Target, an XRE family transcriptional regulator from Brevundimonas: MCEISRMTQTEICEKSTLAKALKDRVGISTSYAHEIAHGQRTPSLRLAVKIEQVLGIAPARWVSPANDTSPASEAA

Starting antibody Fv, with each chain numbered sequentially: VH: EVQLQQSGPELVKPGASVKISCKTSGYDITKYDMYWVKQSLGKSLEWIGGNLPRKGKITYKQFFKGKATLTVDKSSSTAYMELRSLTSEDSAVYYCARLETRWNNAMGFWGQGTSVTVSS VL: DIVMTQSQKFMSTSVGDRVSVTCKSSQNILRYLAWYQQKPGQSPKALIYSADIRASGVPDHFTGSGSGTDFTLTISNVQSADLAEYFCQQFYSSPGTFGGGTKLEIK

Backbone model:
Amino acid sequence: MCEISRMTQTEICEKSTLAKALKDRVGISTSYAHEIAHGQRTPSLRLAVKIEQVLGIAPARWVSPANDTSPASEAA
Amino acid sequence: EVQLQQSGPELVKPGASVKISCKTSGYDITKYDMYWVKQSLGKSLEWIGGNLPRKGKITYKQFFKGKATLTVDKSSSTAYMELRSLTSEDSAVYYCARLETRWNNAMGFWGQGTSVTVSS
Amino acid sequence: DIVMTQSQKFMSTSVGDRVSVTCKSSQNILRYLAWYQQKPGQSPKALIYSADIRASGVPDHFTGSGSGTDFTLTISNVQSADLAEYFCQQFYSSPGTFGGGTKLEIK
């Protein structure tokens, strides 16, 4: 369970939760999931499509920060 | 801790306007979309529209274009929805809601609701 | 607009039973489906997102399943505290439309 300290801690918790979902549901390595969730690597198009099919995250999310929370059809 | 605190109940006459506030705390209002939802008594939840600050975009369900106006005041971290030309059909509880994270599309944070009653 | 249909408006069950609430979308929404619980007098509470991922703090007797157009919320070992209305919502595209709701009554 992500806990708590300050305003920026919420963003850290979101990235940690995303990394866990990438690892557990999509099945990529812990380090790769961490790198993707923290914006250090961009998934390939093929992987981004798989992430959408498994987690419901639009592929465009990985291309632009403005796409992070938009619905899939509006992000495209 | 993320909190959405809405303004209090409104009792208004037909034809009037009302402006509902949704004061946010615990996050940066410019980084997350804010959505508004209507719930009439005994009816389902109805999506009204959203303010998408990182895209500079406001979107409405077609029925609510011209009825609702969504704004945000960044200095007070407050979102607003104004409803105009009120009729009895506008009587409902109105919620503001924010997505739970920037990576999923579920509304994880909800205001307590604002009851609007349009009396004839 | 994508129409979300919950064909069961009311369901009656007993403590300890298993109940399935269904939701159908008018088009393929992949896994962009959330479930909400609303108890009387309260705001909706997110239970499930991405069709089958439980939100933080949600008991594990709530299980989401499905993808595409057909979705199910399963409540196993129903408890009296599960008395509520349950809504599905798609947010594959705007507007993020809700189902009509299913009221669960417990006898």
């Amino acid at each position: 369970m992500c806990e708590i300290s300050r305003m920026t801690q919420t963003e850290i918790c979101e990235k940690s939760t995303l990394a866990k979902a990438l690892k557990d549901r999509v099945g990529i390595s812990t380090s790769y999931a961490h790198e993707i969730a923290h914006g250090q690597r961009t998934p390939s198009l093929r992987l981004a499509v798989k992430i959408e099919q498994v987690l419901g995250i639009a592929p465009a999310r990985w291309v632009s920060p403005a796409n992070d929370t938009s619905p899939a059809s509006e992000a495209a | 801790e993320v909190q959405l605190q809405q303004s209090g109940p409104e009792l208004v006459k037909p034809g009037a306007s009302v402006k509902i506030s949704c004061k946010t705390s615990g996050y940066d209002i410019t980084k997350y979309d804010m959505y508004w939802v209507k719930q009439s008594l005994g009816k389902s939840l109805e999506w009204i529209g959203g303010n998408l600050p990182r895209k500079g975009k406001i979107t409405y369900k077609q029925f609510f274009k011209g009825k609702a106006t969504l704004t945000v005041d960044k200095s007070s971290s407050t979102a607003y929805m104004e409803l105009r030309s009120l009729t009895s059909e506008d009587s409902a509880v109105y919620y503001c809601a924010r997505l739970e994270t920037r990576w999923n599309n579920a509304m994880g944070f909800w205001g307590q609701g604002t009851s609007v009653t349009v009396s004839s | 607009d994508i129409v979300m249909t919950q064909s069961q408006k009311f369901m009656s069950t007993s403590v300890g039973d298993r109940v399935s609430v269904t939701c159908k979308s008018s088009q393929n929404i992949l896994r962009y489906l959330a479930w909400y619980q609303q108890k009387p007098g309260q705001s909706p509470k997110a239970l499930i997102y991405s069709a089958d991922i439980r939100a933080s703090g949600v008991p594990d007797h709530f299980t989401g399943s499905g993808s595409g157009t057909d979705f199910t919320l399963t409540i196993s070992n129903v408890q009296s505290a599960d008395l509520a209305e349950y809504f599905c919502q798609q947010f594959y595209s705007s507007p993020g439309t809700f189902g009509g709701g299913t009221k669960l009554e417990i006898k």

All structures and effects on binding described here come from computation, not experiment.

## Design 1

Heavy T101->A/light D52->S is expected to be a weaker binder than the starting Fv, which remains the reference. There, heavy T101 in CDR-H3 rests against target E14, and light D52 in CDR-L2 forms a salt bridge with target R25. The variant has no reliable pose, but serine cannot pair charges with R25, and alanine offers E14 less surface.

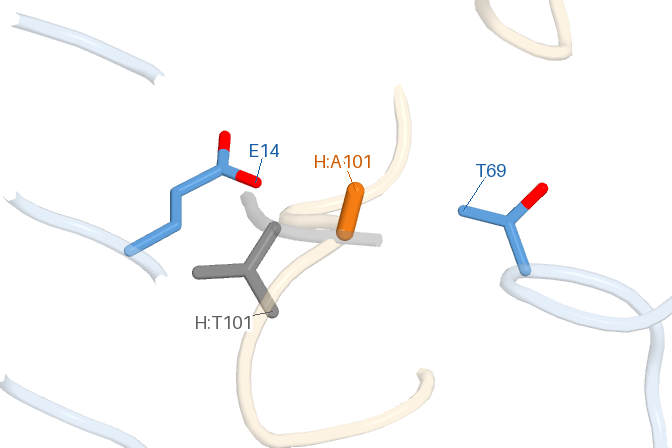
Heavy T101->A overlaid on the reference pose near target E14 and T69, with the old side chain gray, the new one orange and target residues blue. Dashes in these pictures mark polar contacts in a single prediction; the text goes by what most predictions agree on, which may be fewer bonds.

## Design 2

With heavy K55->F/R102->P/N104->F and light Y32->F, computed binding goes up, and this becomes the reference.

In CDR-H3, heavy N104 had no stable contact, whereas F104 lies against target L18, L55 and I57, a hydrophobic patch suited to an aromatic ring. Light F32 in CDR-L1 gives up the tyrosine's hydrogen bonds to target E52 and the A58 backbone but stays against E52, G56 and I57 and lies against A58. In CDR-H2, heavy F55 trades the lysine's contacts with target A66, N67 and E74 for A60, P65 and S73. Heavy P102 only grazes target E14 and R61, giving up the arginine's salt bridge to E11 and contacts with D68 and T69.

The pose shifts. Heavy D33 gains a salt bridge to target R61, and heavy W103 reaches K15 and W62 while losing its hydrogen bond to E14. Heavy R54 lets go of target P65 and D68. Added nonpolar burial plausibly outweighs the lost polar bonds, though no single edit can be credited.

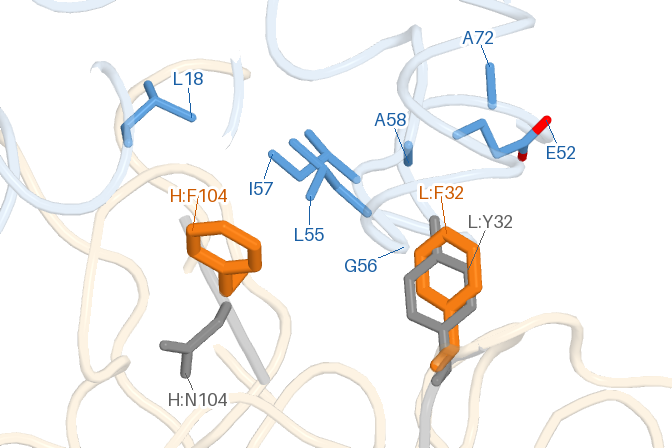
Light Y32->F and heavy N104->F with target L18, E52, L55, G56, I57, A58 and A72.

## Design 3

Heavy R54->N/F104->H with light L30->E/F32->W is predicted to be severely damaging, and yields no dependable pose. Asparagine may be too short to keep the hydrogen bond from heavy R54 to the target R61 backbone, and histidine brings polarity to the hydrophobic patch. Light L30 and F32 both contact target E52, where glutamate could be repelled and tryptophan crowded.

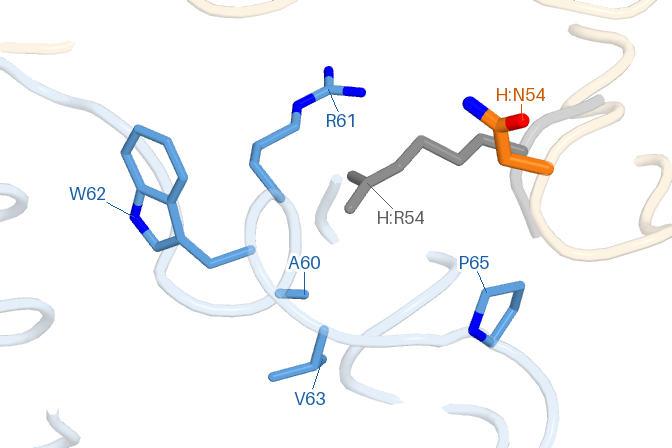
Heavy R54->N overlaid on the reference pose near target A60 to V63 and P65.

## Design 4

Computed binding falls sharply with heavy K57->E/light F32->R. Reversing the charge in CDR-H2 removes the salt bridge from heavy K57 to target E74 and leaves no lasting contact. Light R32 gains a salt bridge to target E52 and still meets G56 and A58, but loses I57 as the pose shifts. The new ion pair apparently cannot make up for these losses.

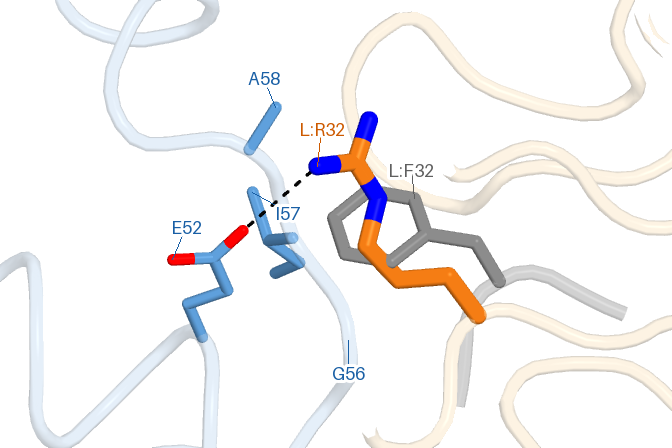
Light F32->R with target E52, G56, I57 and A58.

## Design 5

Heavy R54->Y/E100->N is expected to be a much weaker binder. The complex cannot be modelled reliably. In the reference, heavy E100 in CDR-H3 only brushes target E14, so losing the arginine's hydrogen bond to the R61 backbone is the more visible risk, although the edits are not separated.

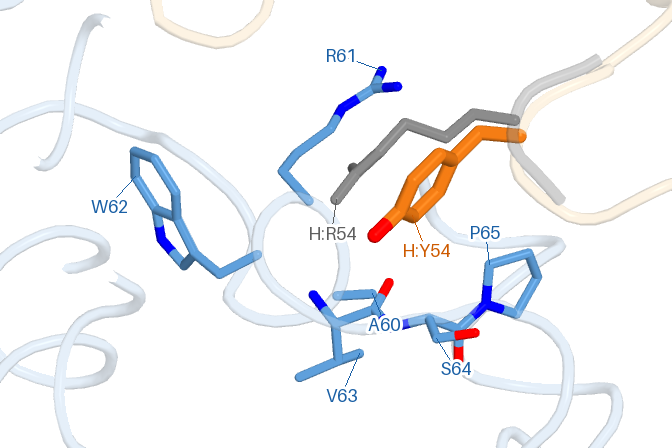
Heavy R54->Y overlaid on the reference pose near target A60 to P65.

## Design 6

Light Y92->M/S94->N, both in CDR-L3, is predicted to be highly damaging, leaving the pose uncertain. In the reference, light Y92 skims target E52 and A75, and light S94 hydrogen-bonds to the E74 backbone. These modest contacts do not explain so large a drop.

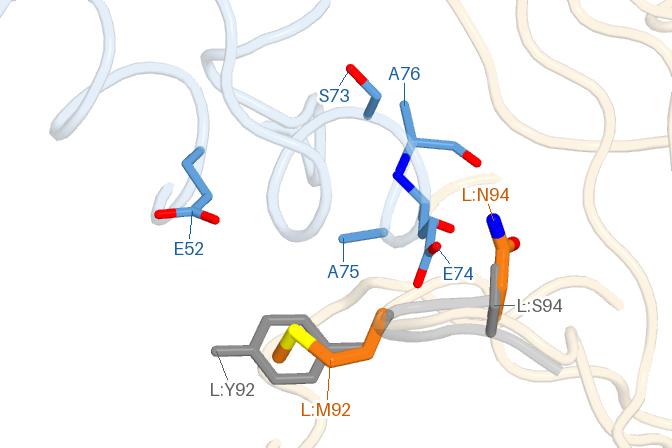
Light S94->N and Y92->M overlaid on the reference pose near target E52 and S73 to A76.

## Design 7

With light Y49->W/S50->R, computed binding goes down steeply and no credible pose emerges. Light Y49, a framework residue, just reaches target T17, while light S50 in CDR-L2 hydrogen-bonds to the L55 backbone. Both replacements are larger, and a site where serine meets the target's main chain probably has little room for arginine.

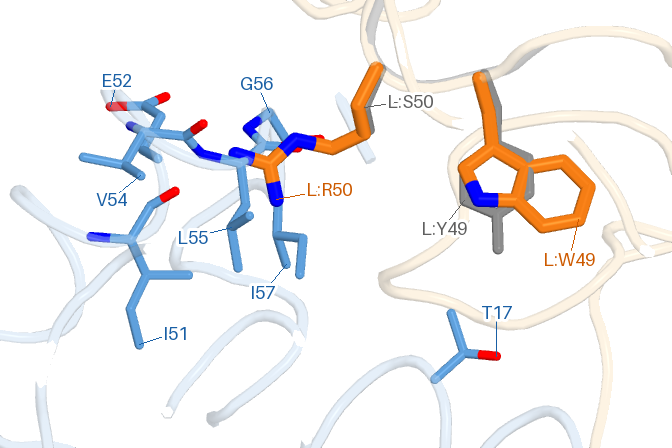
Light S50->R and Y49->W overlaid on the reference pose near target T17, I51, E52 and V54 to I57.

## Design 8

Heavy K57->D/T59->E/N105->Y with light Y92->M is expected to bind far more weakly, and its placement is unresolved. The two new CDR-H2 acids replace a salt bridge and a faint contact with target E74, which could repel them. Heavy N105 in CDR-H3 hydrogen-bonds to target R61 in the reference, and tyrosine adds considerable bulk there. Light Y92 has only marginal contacts to lose.

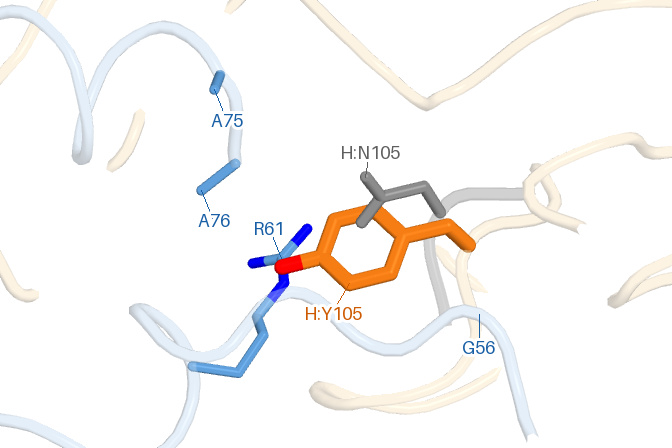
Heavy N105->Y overlaid on the reference pose near target G56, R61, A75 and A76.

## Design 9

Heavy R54->K/N105->L is predicted to be very damaging. No trustworthy pose results. Both original residues hydrogen-bond to target R61, heavy R54 to its backbone. Lysine keeps the charge but lacks arginine's reach and flat guanidinium group, which suggests that charge alone may not suffice at heavy 54.

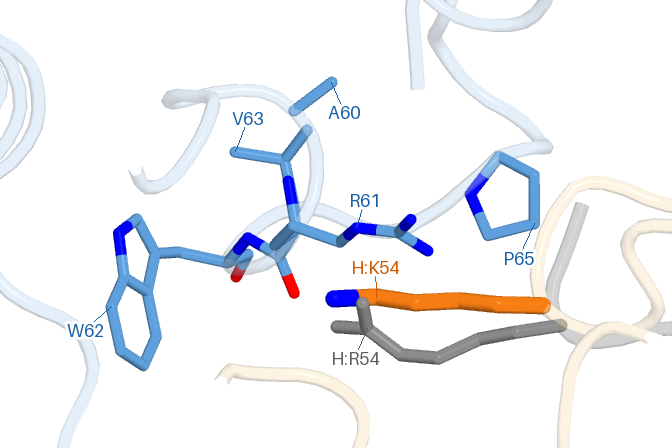
Heavy R54->K overlaid on the reference pose near target A60 to V63 and P65.

## Design 10

Heavy L99->A/T101->S is expected to be a stronger binder, and both CDR-H3 edits pass into the new reference. Heavy A99 loses the leucine's glancing contact with target R61, while heavy S101 sits more closely against target E14 than threonine did. Heavy R54 and F55 now also press against R61. Smaller side chains may let the neighbouring loops settle onto the target.

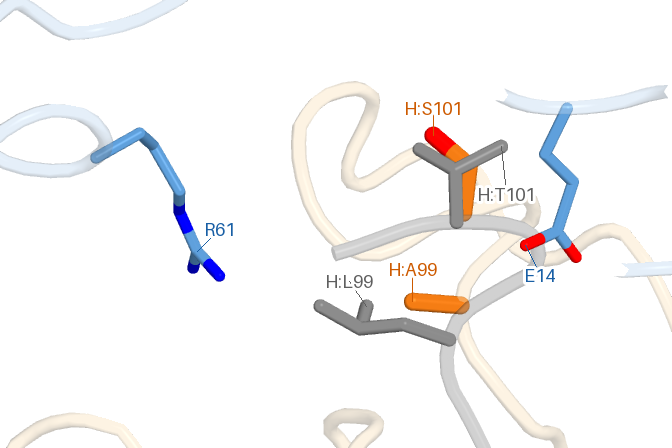
Heavy T101->S and L99->A with target E14 and R61.

## Design 11

Computed binding goes down with heavy F104->Y/light Y49->F. Heavy Y104 keeps target L55 and I57 but loses L18, and light F49 loses the tyrosine's slight contact with target T17. A salt bridge regained between heavy K57 and target E74 does not compensate. The added hydroxyl at heavy 104 may fit the hydrophobic patch poorly.

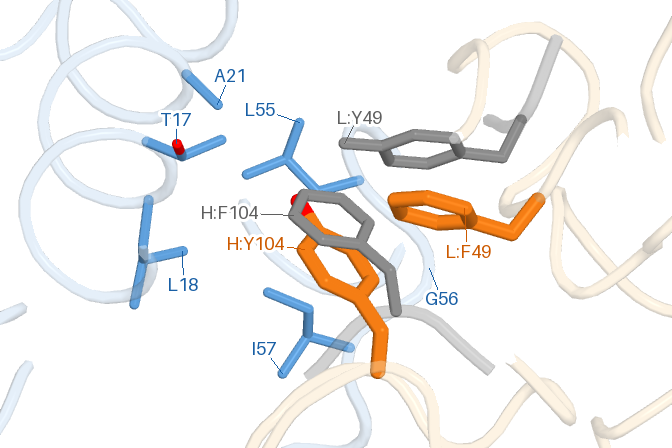
Heavy F104->Y and light Y49->F with target T17, L18, A21, L55, G56 and I57.

## Design 12

Heavy F55->M/R98->A is expected to be a far weaker binder, with no well-defined pose. In the reference, the heavy F55 ring covers target A60 and R61, and heavy R98 in CDR-H3 forms a salt bridge with target E14. Alanine cannot make that bridge, and flexible methionine may be a poor substitute for a flat ring.

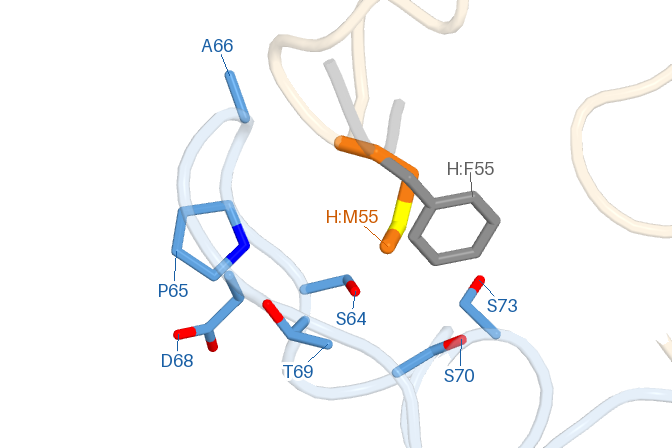
Heavy F55->M with target S64, P65, A66, D68, T69, S70 and S73.

## Design 13

Heavy Y32->M/F55->E/F104->L with light S50->T is predicted to be strongly damaging, and the Fv cannot be placed with confidence. Three aromatic rings go at once: heavy Y32 in CDR-H1, which contacts and hydrogen-bonds to target E14; heavy F55, against A60 and R61; and heavy F104, on the hydrophobic patch. Threonine at light 50 keeps a hydroxyl but adds a branch beside the target L55 backbone. Their individual costs are unknown.

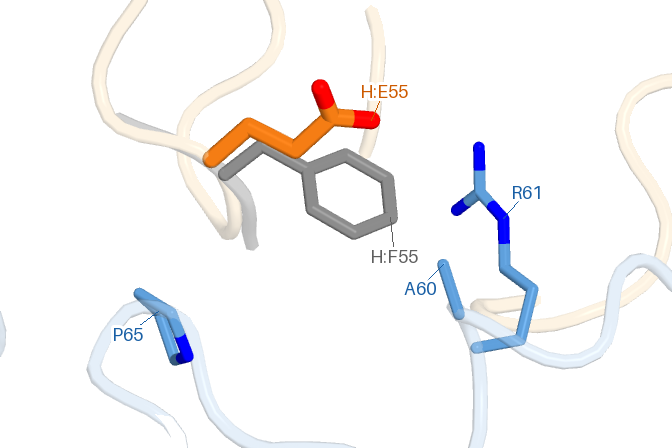
Heavy F55->E overlaid on the reference pose near target A60, R61 and P65.

## Design 14

Computed binding drops heavily with heavy K31->R and light F32->Y/S50->A/D52->Y. The pose is unreliable. Arginine could in principle keep the salt bridge from heavy K31 to target E11, and light Y32 restores the starting residue. The clearer chemical losses are in CDR-L2: the serine hydroxyl beside the target L55 backbone, and the acid that pairs with target R25.

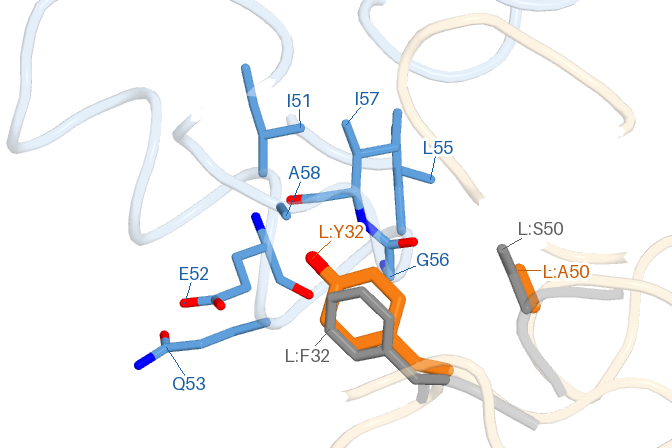
Light F32->Y and S50->A overlaid on the reference pose near target I51 to Q53 and L55 to A58.

## Design 15

Heavy F55->I/P102->R is expected to be a much weaker binder. Heavy I55 leaves target A60 and R61 and only brushes D68. Heavy R102 keeps the backbone hydrogen bond that proline makes to target R61, but places its positive charge near K15 and does not recover its original salt bridge to E11. Lost packing and charge repulsion may both contribute.

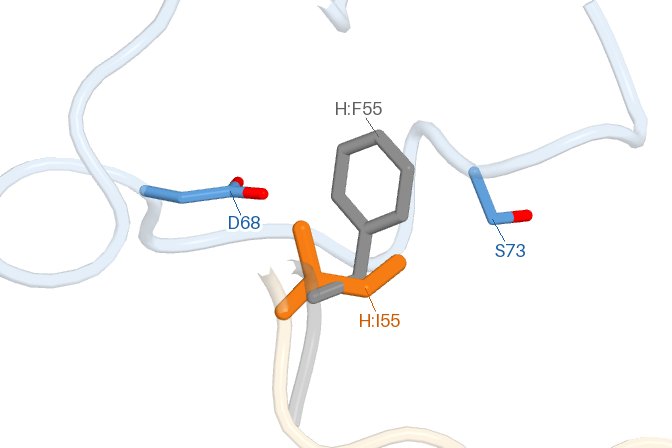
Heavy F55->I near target D68 and S73, with the reference binder overlaid on the new pose.

## Design 16

Heavy N105->I/light F91->Y is predicted to be advantageous and is carried forward as the reference. Heavy I105 touches target R61 more lightly than asparagine did, and light Y91 in CDR-L3 grazes target G56 just as phenylalanine did. These contacts do not account for the gain.

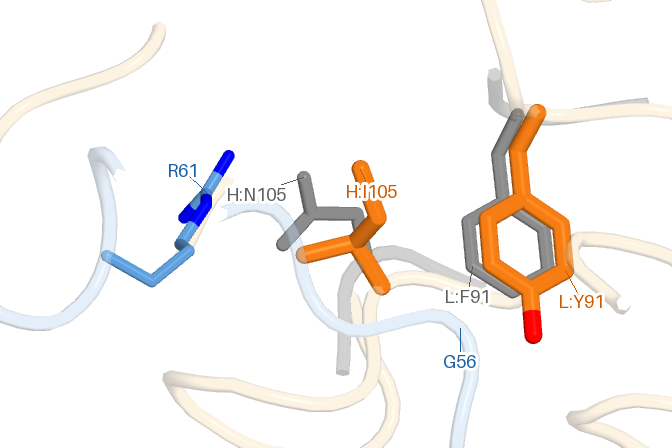
Heavy N105->I and light F91->Y with target G56 and R61.

## Design 17

With light S50->I/Y92->F, computed binding goes down markedly. Light I50 leans on target L55 but cannot hydrogen-bond to its backbone as serine does. Light F92 loses a faint contact with target E52, and light F32 loses A58. Nonpolar contact seems a poor exchange for the hydrogen bond at light 50.

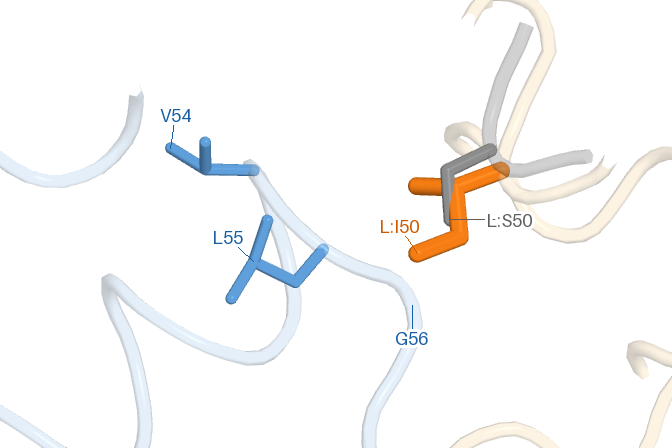
Light S50->I with target V54, L55 and G56.

## Design 18

Heavy F55->I/E100->W with light Y49->L/D52->E is predicted to be severely damaging, with no convincing pose. The ring against target A60 and R61 is removed again, and glutamate keeps the charge of light D52 but may be too long for the bridge to target R25. Heavy E100 and light Y49 only skim target E14 and T17, respectively, so their part is unclear.

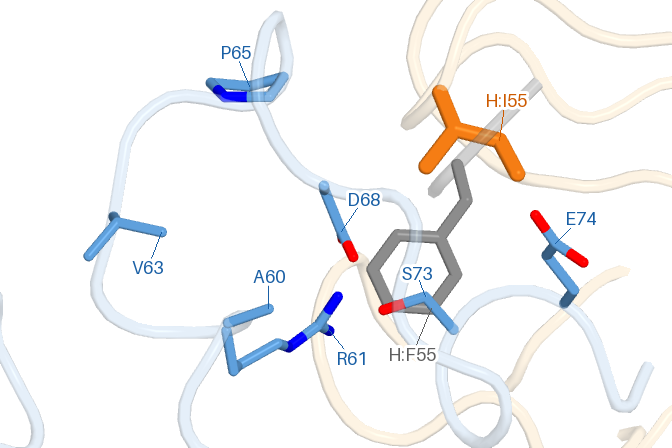
Heavy F55->I with target A60, R61, V63, P65, D68, S73 and E74.

## Final design

Design 16 is the best overall and is expected to be a much stronger binder than the start, with a confidently modelled interface. It carries heavy K55->F/L99->A/T101->S/R102->P/N104->F/N105->I and light Y32->F/F91->Y.

Final sequence: VH: EVQLQQSGPELVKPGASVKISCKTSGYDITKYDMYWVKQSLGKSLEWIGGNLPRFGKITYKQFFKGKATLTVDKSSSTAYMELRSLTSEDSAVYYCARAESPWFIAMGFWGQGTSVTVSS VL: DIVMTQSQKFMSTSVGDRVSVTCKSSQNILRFLAWYQQKPGQSPKALIYSADIRASGVPDHFTGSGSGTDFTLTISNVQSADLAEYFCQQYYSSPGTFGGGTKLEIK

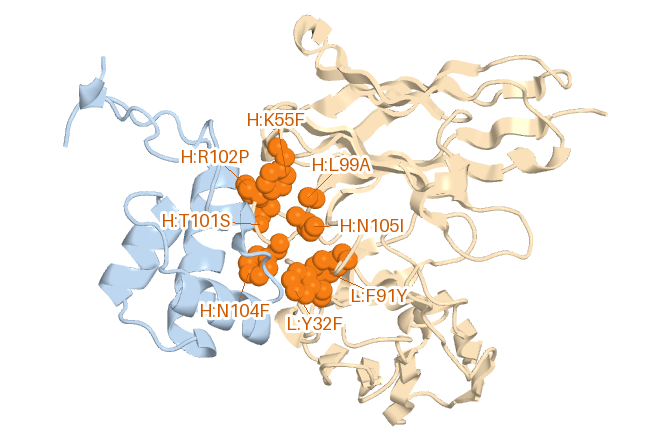
The final complex, with the target pale blue, the binder pale orange and side chains that differ from the start as orange spheres.

## What the target wants

The predictions favor an aromatic core. Heavy W103 and F104 together cover target L18, L55, I57 and W62, light F32 lies across E52 and G56 to A58, and heavy F55 covers A60 and R61. Phenylalanine fares best at all three varied core positions, although every comparison involves other edits.

Around this core, they favor complementary charges: heavy K31 for target E11, heavy R98 for E14, heavy D33 for R61 and light D52 for R25. Heavy Y32 hydrogen-bonds to E14, while heavy R54, light R31 and light S50 bond to the backbones of target R61, V54 and L55, respectively. In CDR-H3, the favored combination is compact heavy A99, S101 and P102 with nonpolar I105.

The predictions argue against polar or nonaromatic replacements in the core, acids at heavy 57, and a return to arginine at heavy 102. Every design that replaces heavy R54, light S50 or light D52 is expected to bind more weakly, even when the replacement is chemically similar.